The target is a HIT-like protein: MYNDNNIFAKILKGEIPCKKVYEDDYALSFHDINPKAPVHVLVVPKGKFTCFTDFALTSDKDFMEGYLKAIEKTADELGLNKDGYRIVFNNGKNGGQEVPHLHAHILGGKALAF

The starting binder is a nanobody, numbered sequentially along its chain: DVQLVESGGGLVQAGGSLRLSCAASGFTGEPYLDYWGRQAPGKGREWVSGIWINDGDLAYASSVKGRFTISRDNAKNTLYLQMNNLKPEDTALYYCARIDYLDGEYPGYWGQGTQVTVSS

This is the structural model for those sequences.
Amino acid sequence: MYNDNNIFAKILKGEIPCKKVYEDDYALSFHDINPKAPVHVLVVPKGKFTCFTDFALTSDKDFMEGYLKAIEKTADELGLNKDGYRIVFNNGKNGGQEVPHLHAHILGGKALAF
Amino acid sequence: DVQLVESGGGLVQAGGSLRLSCAASGFTGEPYLDYWGRQAPGKGREWVSGIWINDGDLAYASSVKGRFTISRDNAKNTLYLQMNNLKPEDTALYYCARIDYLDGEYPGYWGQGTQVTVSS
Repeated sequence: MYNDNNIFAKILKGEIPCKKVYEDDYALSFHDINPKAPVHVLVVPKGKFTCFTDFALTSDKDFMEGYLKAIEKTADELGLNKDGYRIVFNNGKNGGQEVPHLHAHILGGKALAF
Repeated sequence: DVQLVESGGGLVQAGGSLRLSCAASGFTGEPYLDYWGRQAPGKGREWVSGIWINDGDLAYASSVKGRFTISRDNAKNTLYLQMNNLKPEDTALYYCARIDYLDGEYPGYWGQGTQVTVSS
């Protein structure tokens, strides 16, 4: 079940500041506070989705389209289209998901090892 | 023990100024964000201004940008909020807060707050 007290829920509610990159009706994106690459940005949907599986099973097609487009618009705002970037969804414990609100990682600004 | 203690609140007329202080002690984690939040009667909490400790970047909510200034005195471990051109809409309980990073978690700490009341 979705826990409304997670840090991304608080950022979306406006309780905690973030270093915003892009925002629309479907998503908010912001710089990770502990970056793993020269560019490391998180894209969170504006909905109560715990993980990628939850989003894939419970969201509607407008939200799926809107969220995916917001990820691309975030990468474009960061200037990553020319040299490339990686999108990562960490799902569940074995995937290393630490915050139970769906978020995509955008990693770029250098060549990325697998 | 972690403590955040706010001071400097009070009653002020619209257009006036106040300076809030937040004394911090007892922290042992990796500090990432210090910020001021506020809560007006019957409303949820909202952030007002923040400092990312690792790089010194500042943030201001759009409602206060140009009027409020956040600063920090590292020697005194004290966070400040200079509030100018105050409006009745700024009336709220103001609290300082800190988010740490510890082993993949983001523990947060909040003070009890100091009341700011702006009269028309």

The site centers on the target loop from G14 to K19, where hydrophobic I16 and P17 lie between charged E15 and K19. Target I7, I33 and V99 offer further nonpolar surface. All structures and outcomes here are computed rather than measured. Each variant is compared with the reference, the best design so far.

## Variant 1: A59→W

Binder A59, in CDR2, only grazes target P17. The A59→W form is predicted to perform far worse than the reference. No reliable pose emerges, so contacts cannot explain the loss, though the large indole may be hard to accommodate.

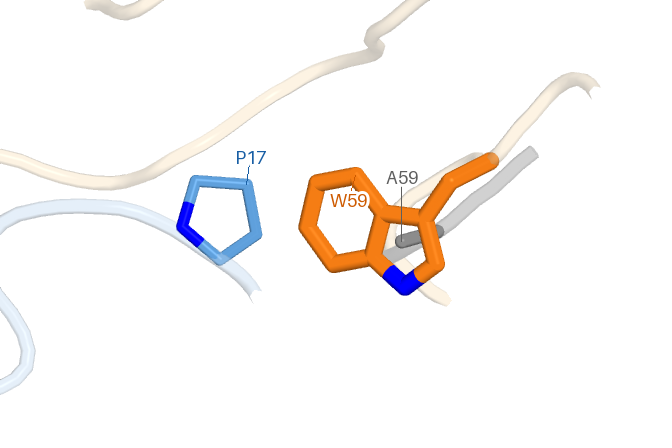
A59→W beside target P17, with the old side chain gray, the new one orange and the target blue. Only one of the repeated predictions is pictured each time, with dashes for its possible hydrogen bonds; the text goes by what most predictions agree on, which may be fewer bonds.

## Variant 2: Y35→Q/W52→M/I99→W

In CDR1, Y35 rests on target I16 and P17; in CDR2, W52 covers target P17, C18 and K19; in CDR3, I99 brushes target I7 and I16. With all three replacements installed, the nanobody is expected to prove a far inferior binder. It cannot be placed with confidence. Removing two aromatic rings from the central loop is a plausible cause, but no single replacement can be blamed.

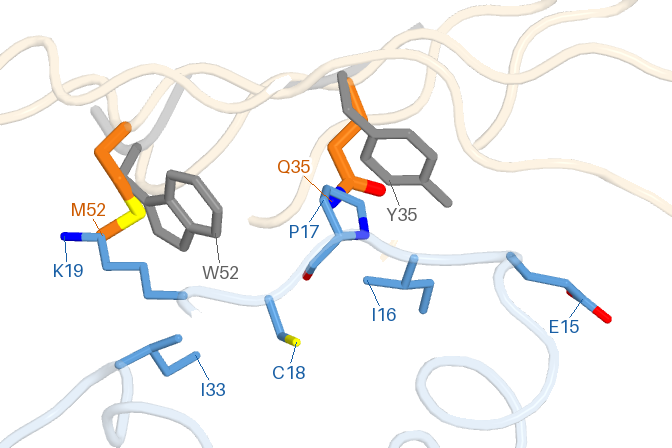
Y35→Q/W52→M, laid onto the earlier pose, with target E15 to K19 and I33.

## Variant 3: I99→V

This replacement shortens binder I99, at the fringe of target I7 and I16, by one carbon. With valine present, the modelled hold on the target stays about the same. The valine makes no lasting contact, suggesting that the isoleucine's light touch adds little here. I99 is retained.

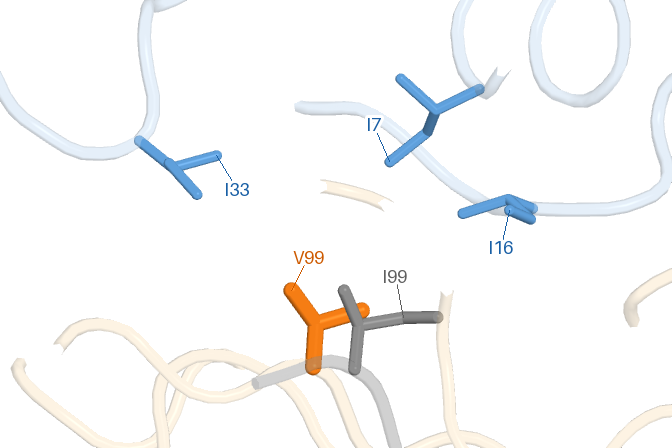
I99→V near target I7, I16 and I33.

## Variant 4: Y35→M/A59→W/G104→N

Binder Y35 lies against target I16 and P17, while A59 skims target P17 and G104, in CDR3, skims target E98. This form is predicted to perform far worse than the reference.

M35 and W59 both meet target P17, and N104 makes only glancing contacts. The pose shifts: binder Y32 gains contacts with target I7, I16 and P17, but framework W47 loses its backbone hydrogen bond to target G14 and its packing against G14 and E15. Losing that anchor probably matters, whichever replacement is responsible.

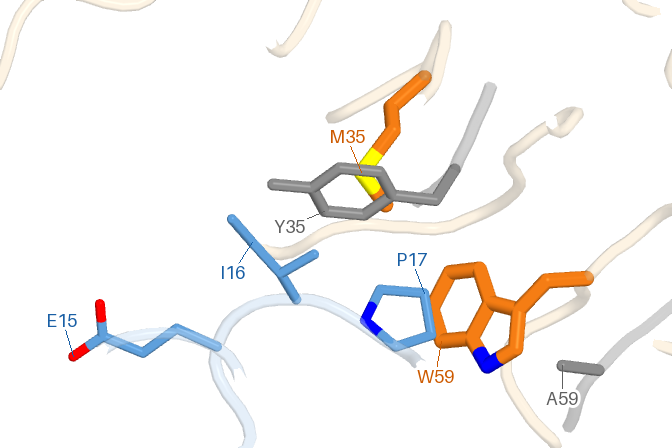
Y35→M/A59→W beside target E15, I16 and P17.

## Variant 5: L33→F

Binder L33, in CDR1, sits against target P17. With phenylalanine installed, the nanobody is expected to be a much poorer binder. F33 still meets the proline, and binder N54, A59 and I99 gain contacts. However, Y35 loses target P17, W47 no longer rests on target G14, and Y106 leaves target I33. The larger ring seems to unsettle the surrounding packing.

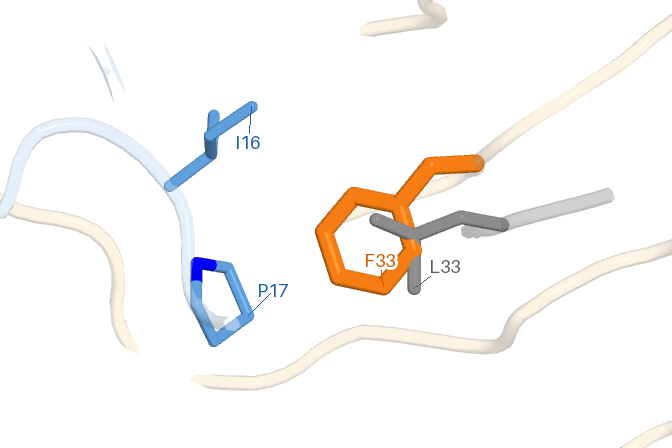
L33→F beside target I16 and P17.

## Variant 6: W52→I

Binder W52 spans target P17, C18 and K19. With isoleucine in its place, the predicted hold loosens greatly. I52 touches target K19 and I33 but gives up P17 and C18. A branched aliphatic side chain apparently cannot cover this stretch as a flat ring does. The starting design remains the reference.

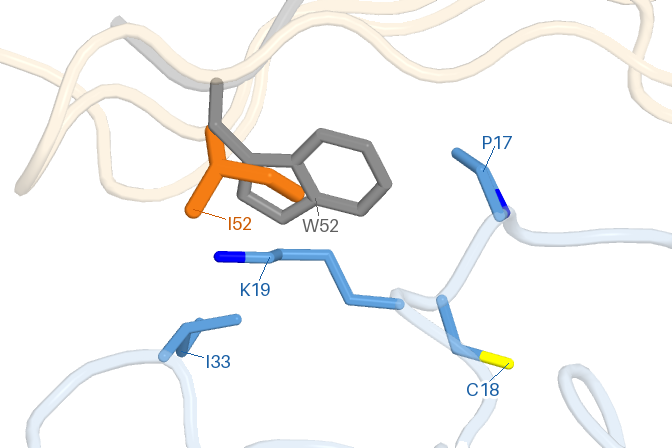
W52→I with target P17, C18, K19 and I33.

## Variant 7: Y32→L

Binder Y32, in CDR1, leans on target I33. The Y32→L form is predicted to perform better than the reference, and takes its place.

L32 reaches both I33 and N34 of the target. Binder L33 and W52 also close onto target I33, and Y101 settles against target E98. The smaller leucine may let neighboring side chains gather around the hydrophobic isoleucine.

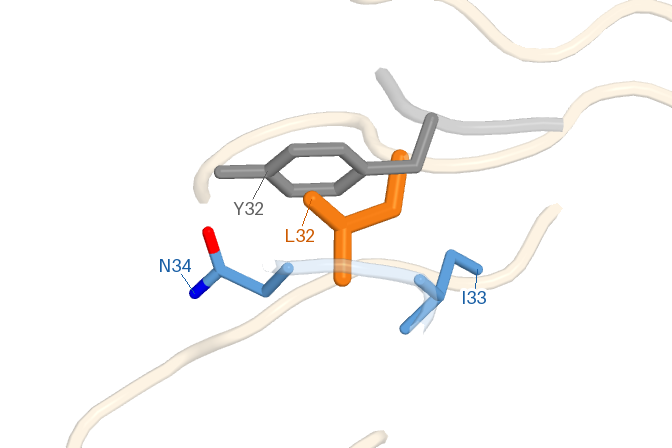
Y32→L beside target I33 and N34.

## Variant 8: Y101→E

In the new reference, Y101 of CDR3 lies against target E98 and hydrogen-bonds to it. With glutamate installed, the nanobody is expected to prove a roughly equivalent binder. E101 has no steady partner, as might be expected of an acid near another acid. New contacts from binder E105 to target P100 and from P107 to target K10 may offset the loss. The reference keeps Y101.

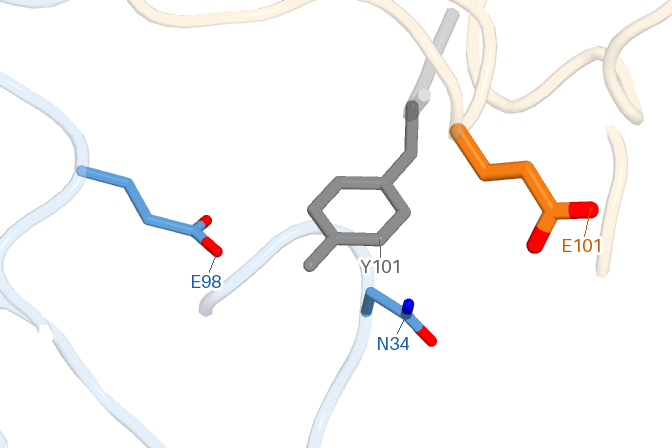
Y101→E near target N34 and E98.

## Variant 9: G104→R

Binder G104 scarcely reaches target E98. With arginine present, the computed hold is essentially unchanged. R104 only brushes target E98 and V99, forming no salt bridge, while binder Y101 loses its contacts with E98. Placing an opposite charge nearby does not ensure an ion pair, and the glycine stays.

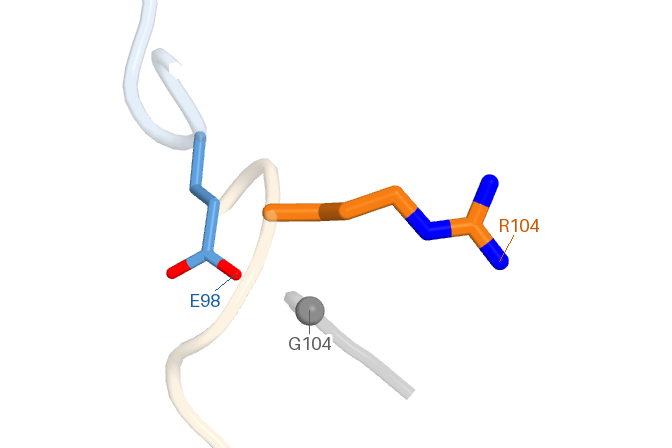
G104→R near target E98, with the old binder laid onto the new pose.

## Variant 10: D57→T

Binder D57, in CDR2, lies along target K19 and forms a salt bridge with it. The D57→T form is predicted to perform on a par with the reference and is not carried forward. Threonine keeps the packing without the charge. The bridge may be dispensable because binder D55 also pairs with this lysine.

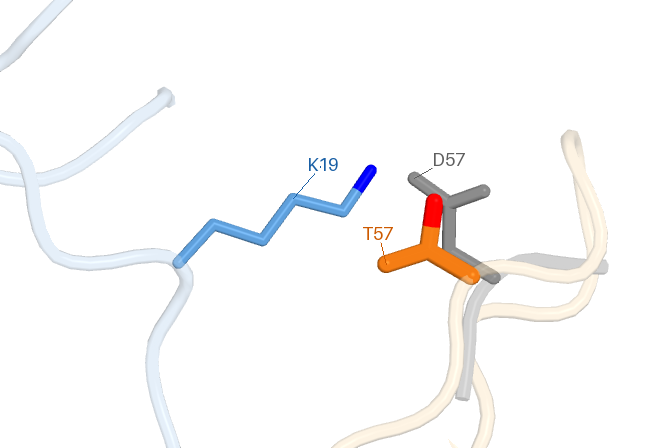
D57→T beside target K19.

## Variant 11: W52→F

Binder W52 now contacts target P17, C18, K19 and I33. With phenylalanine installed, the nanobody is expected to prove a superior binder, and F52 joins L32 in the reference.

F52 keeps the same partners, and binder N54 gains target P35, although binder L33 and Y106 lose target I33. Taken with the isoleucine result, this suggests that the site favors an aromatic face, and that the smaller ring supplies one with a better fit.

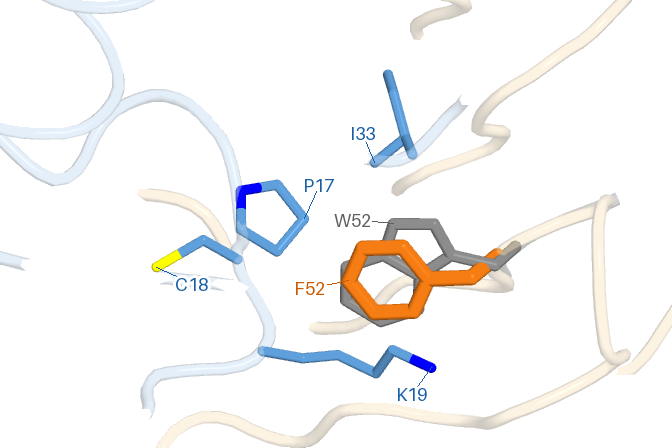
W52→F with target P17, C18, K19 and I33.

## Variant 12: D34→V/P107→L/G108→L

Binder D34, in CDR1, and P107 and G108, in CDR3, have no steady contact with the target. With all three replaced, the predicted hold tightens, and this variant becomes the reference.

L108 lies against target K10, a helix residue whose long aliphatic stem can suit a leucine, and binder I99 now presses on target I16. V34 and L107 make no lasting target contact but might influence loop shape. The gain belongs to the set, since none is tested alone.

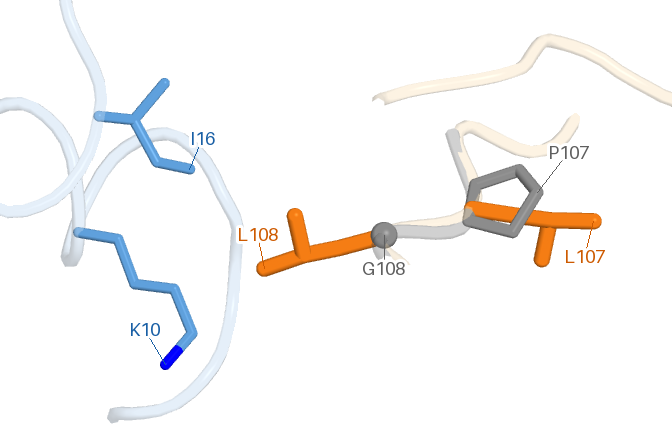
P107→L/G108→L near target K10 and I16.

## Variant 13: G104→Y

Binder G104 still only grazes target E98. The G104→Y form is predicted to perform about as well as the reference and is not kept. Despite its size, tyrosine makes the same marginal contact. Like the arginine result, this suggests a tolerant position at the rim of the interface.

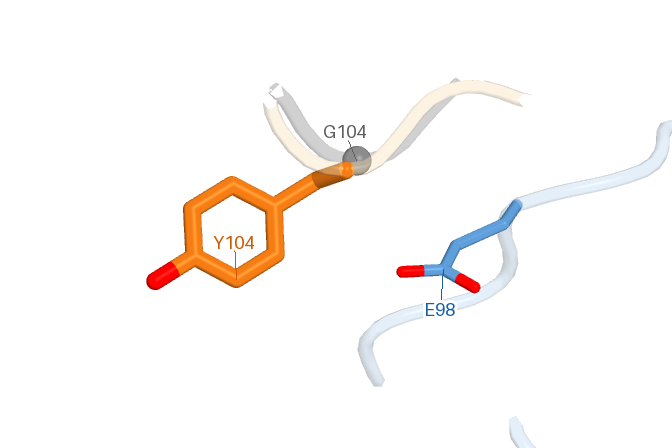
G104→Y near target E98.

## Variant 14: F52→G/D57→I/Y106→I

Binder F52 covers target P17, C18, K19 and I33; D57 pairs with target K19; and Y106, in CDR3, rests on target I7 and V99. With these replacements installed, the nanobody is expected to prove a far inferior binder.

G52 has no steady contact, I57 touches K19 without a salt bridge, and I106 retains only I7. Given the earlier sensitivity of position 52, the missing ring there is a likely contributor, though the effects cannot be separated.

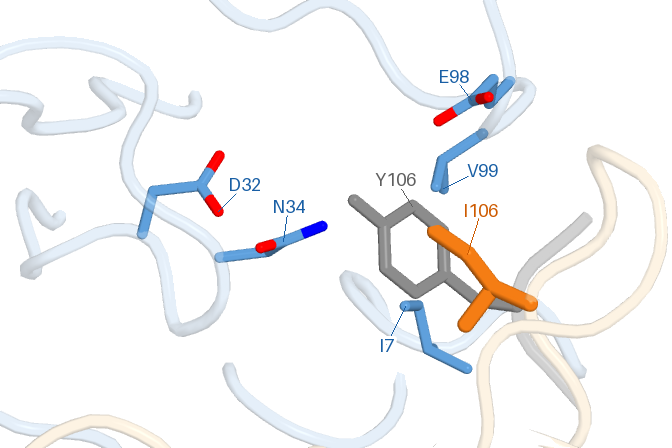
Y106→I with target I7, D32, N34, E98 and V99.

## Variant 15: Y106→L

Here binder Y106, which touches target I7 and V99, is replaced alone. With leucine present, the modelled hold stays about level, and the reference is unchanged. L106 keeps target I7 but loses V99, while binder I99 also comes to rest on I7. An aliphatic side chain appears sufficient here, perhaps with help from that added contact.

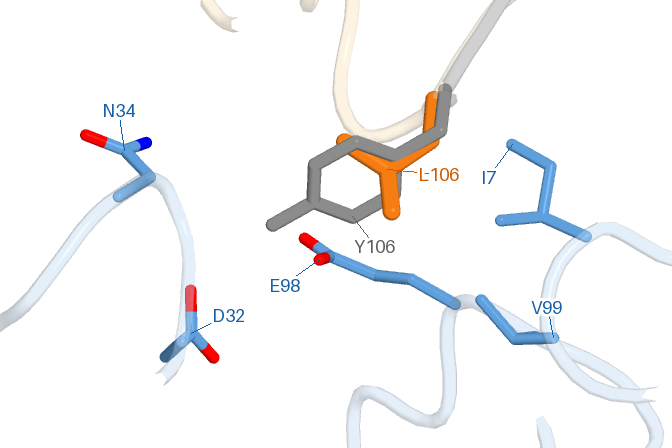
Y106→L with target I7, D32, N34, E98 and V99.

## Variant 16: F52→M/Y101→S/L108→D

Binder F52 spans target P17 to K19 and I33, Y101 hydrogen-bonds to target E98, and L108 lies along target K10. This form is predicted to perform worse than the reference.

M52 retains only target C18, S101 merely brushes target N34, and binder I99 loses target I16. D108 does form a salt bridge with K10, but that apparently cannot repay the combined loss of packing.

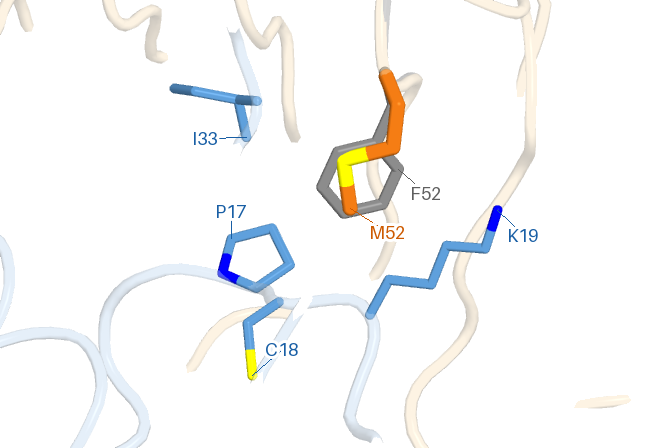
F52→M with target P17, C18, K19 and I33.

## What the target wants from a binder

The best design is variant 12, which carries Y32→L/D34→V/W52→F/P107→L/G108→L. Its interface is modelled with confidence, and it is predicted to bind far better than the starting design.

Its sequence is: DVQLVESGGGLVQAGGSLRLSCAASGFTGEPLLVYWGRQAPGKGREWVSGIFINDGDLAYASSVKGRFTISRDNAKNTLYLQMNNLKPEDTALYYCARIDYLDGEYLLYWGQGTQVTVSS

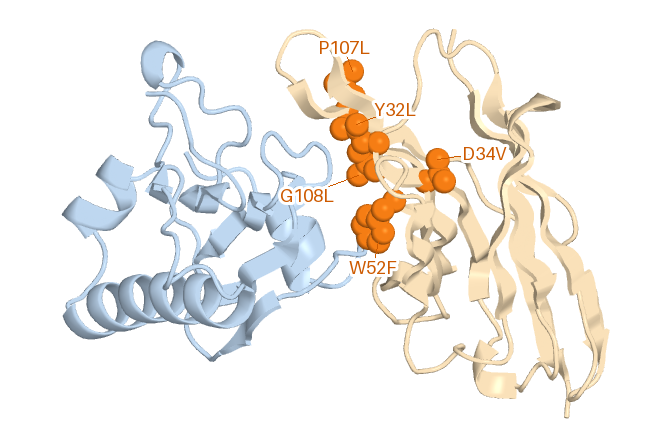
The final complex, with the target pale blue, the binder pale orange and side chains that differ from the start as orange spheres.

The predictions favor closely fitted hydrophobic packing around target I16, P17 and I33. Binder L33, Y35 and W47 surround the proline, and W47 also ties its backbone to target G14. Position 52 does best with an aromatic ring, phenylalanine ahead of tryptophan, while position 32 prefers leucine to tyrosine. V34, L107 and L108 are favored as a group, with L108 extending the interface to target K10.

The periphery appears more permissive. Binder D55 and D57 pair with target K19, Y101 meets target E98, and Y106 covers target I7 and V99. Yet T57, E101 and L106 are each tolerated, and neither arginine nor tyrosine at binder position 104 offers a predicted gain.

The predictions argue against extra bulk beside target P17, as with phenylalanine at binder position 33 or tryptophan at 59, and against removing the ring at 52. Y35 is also worth keeping, although it is replaced only in combinations.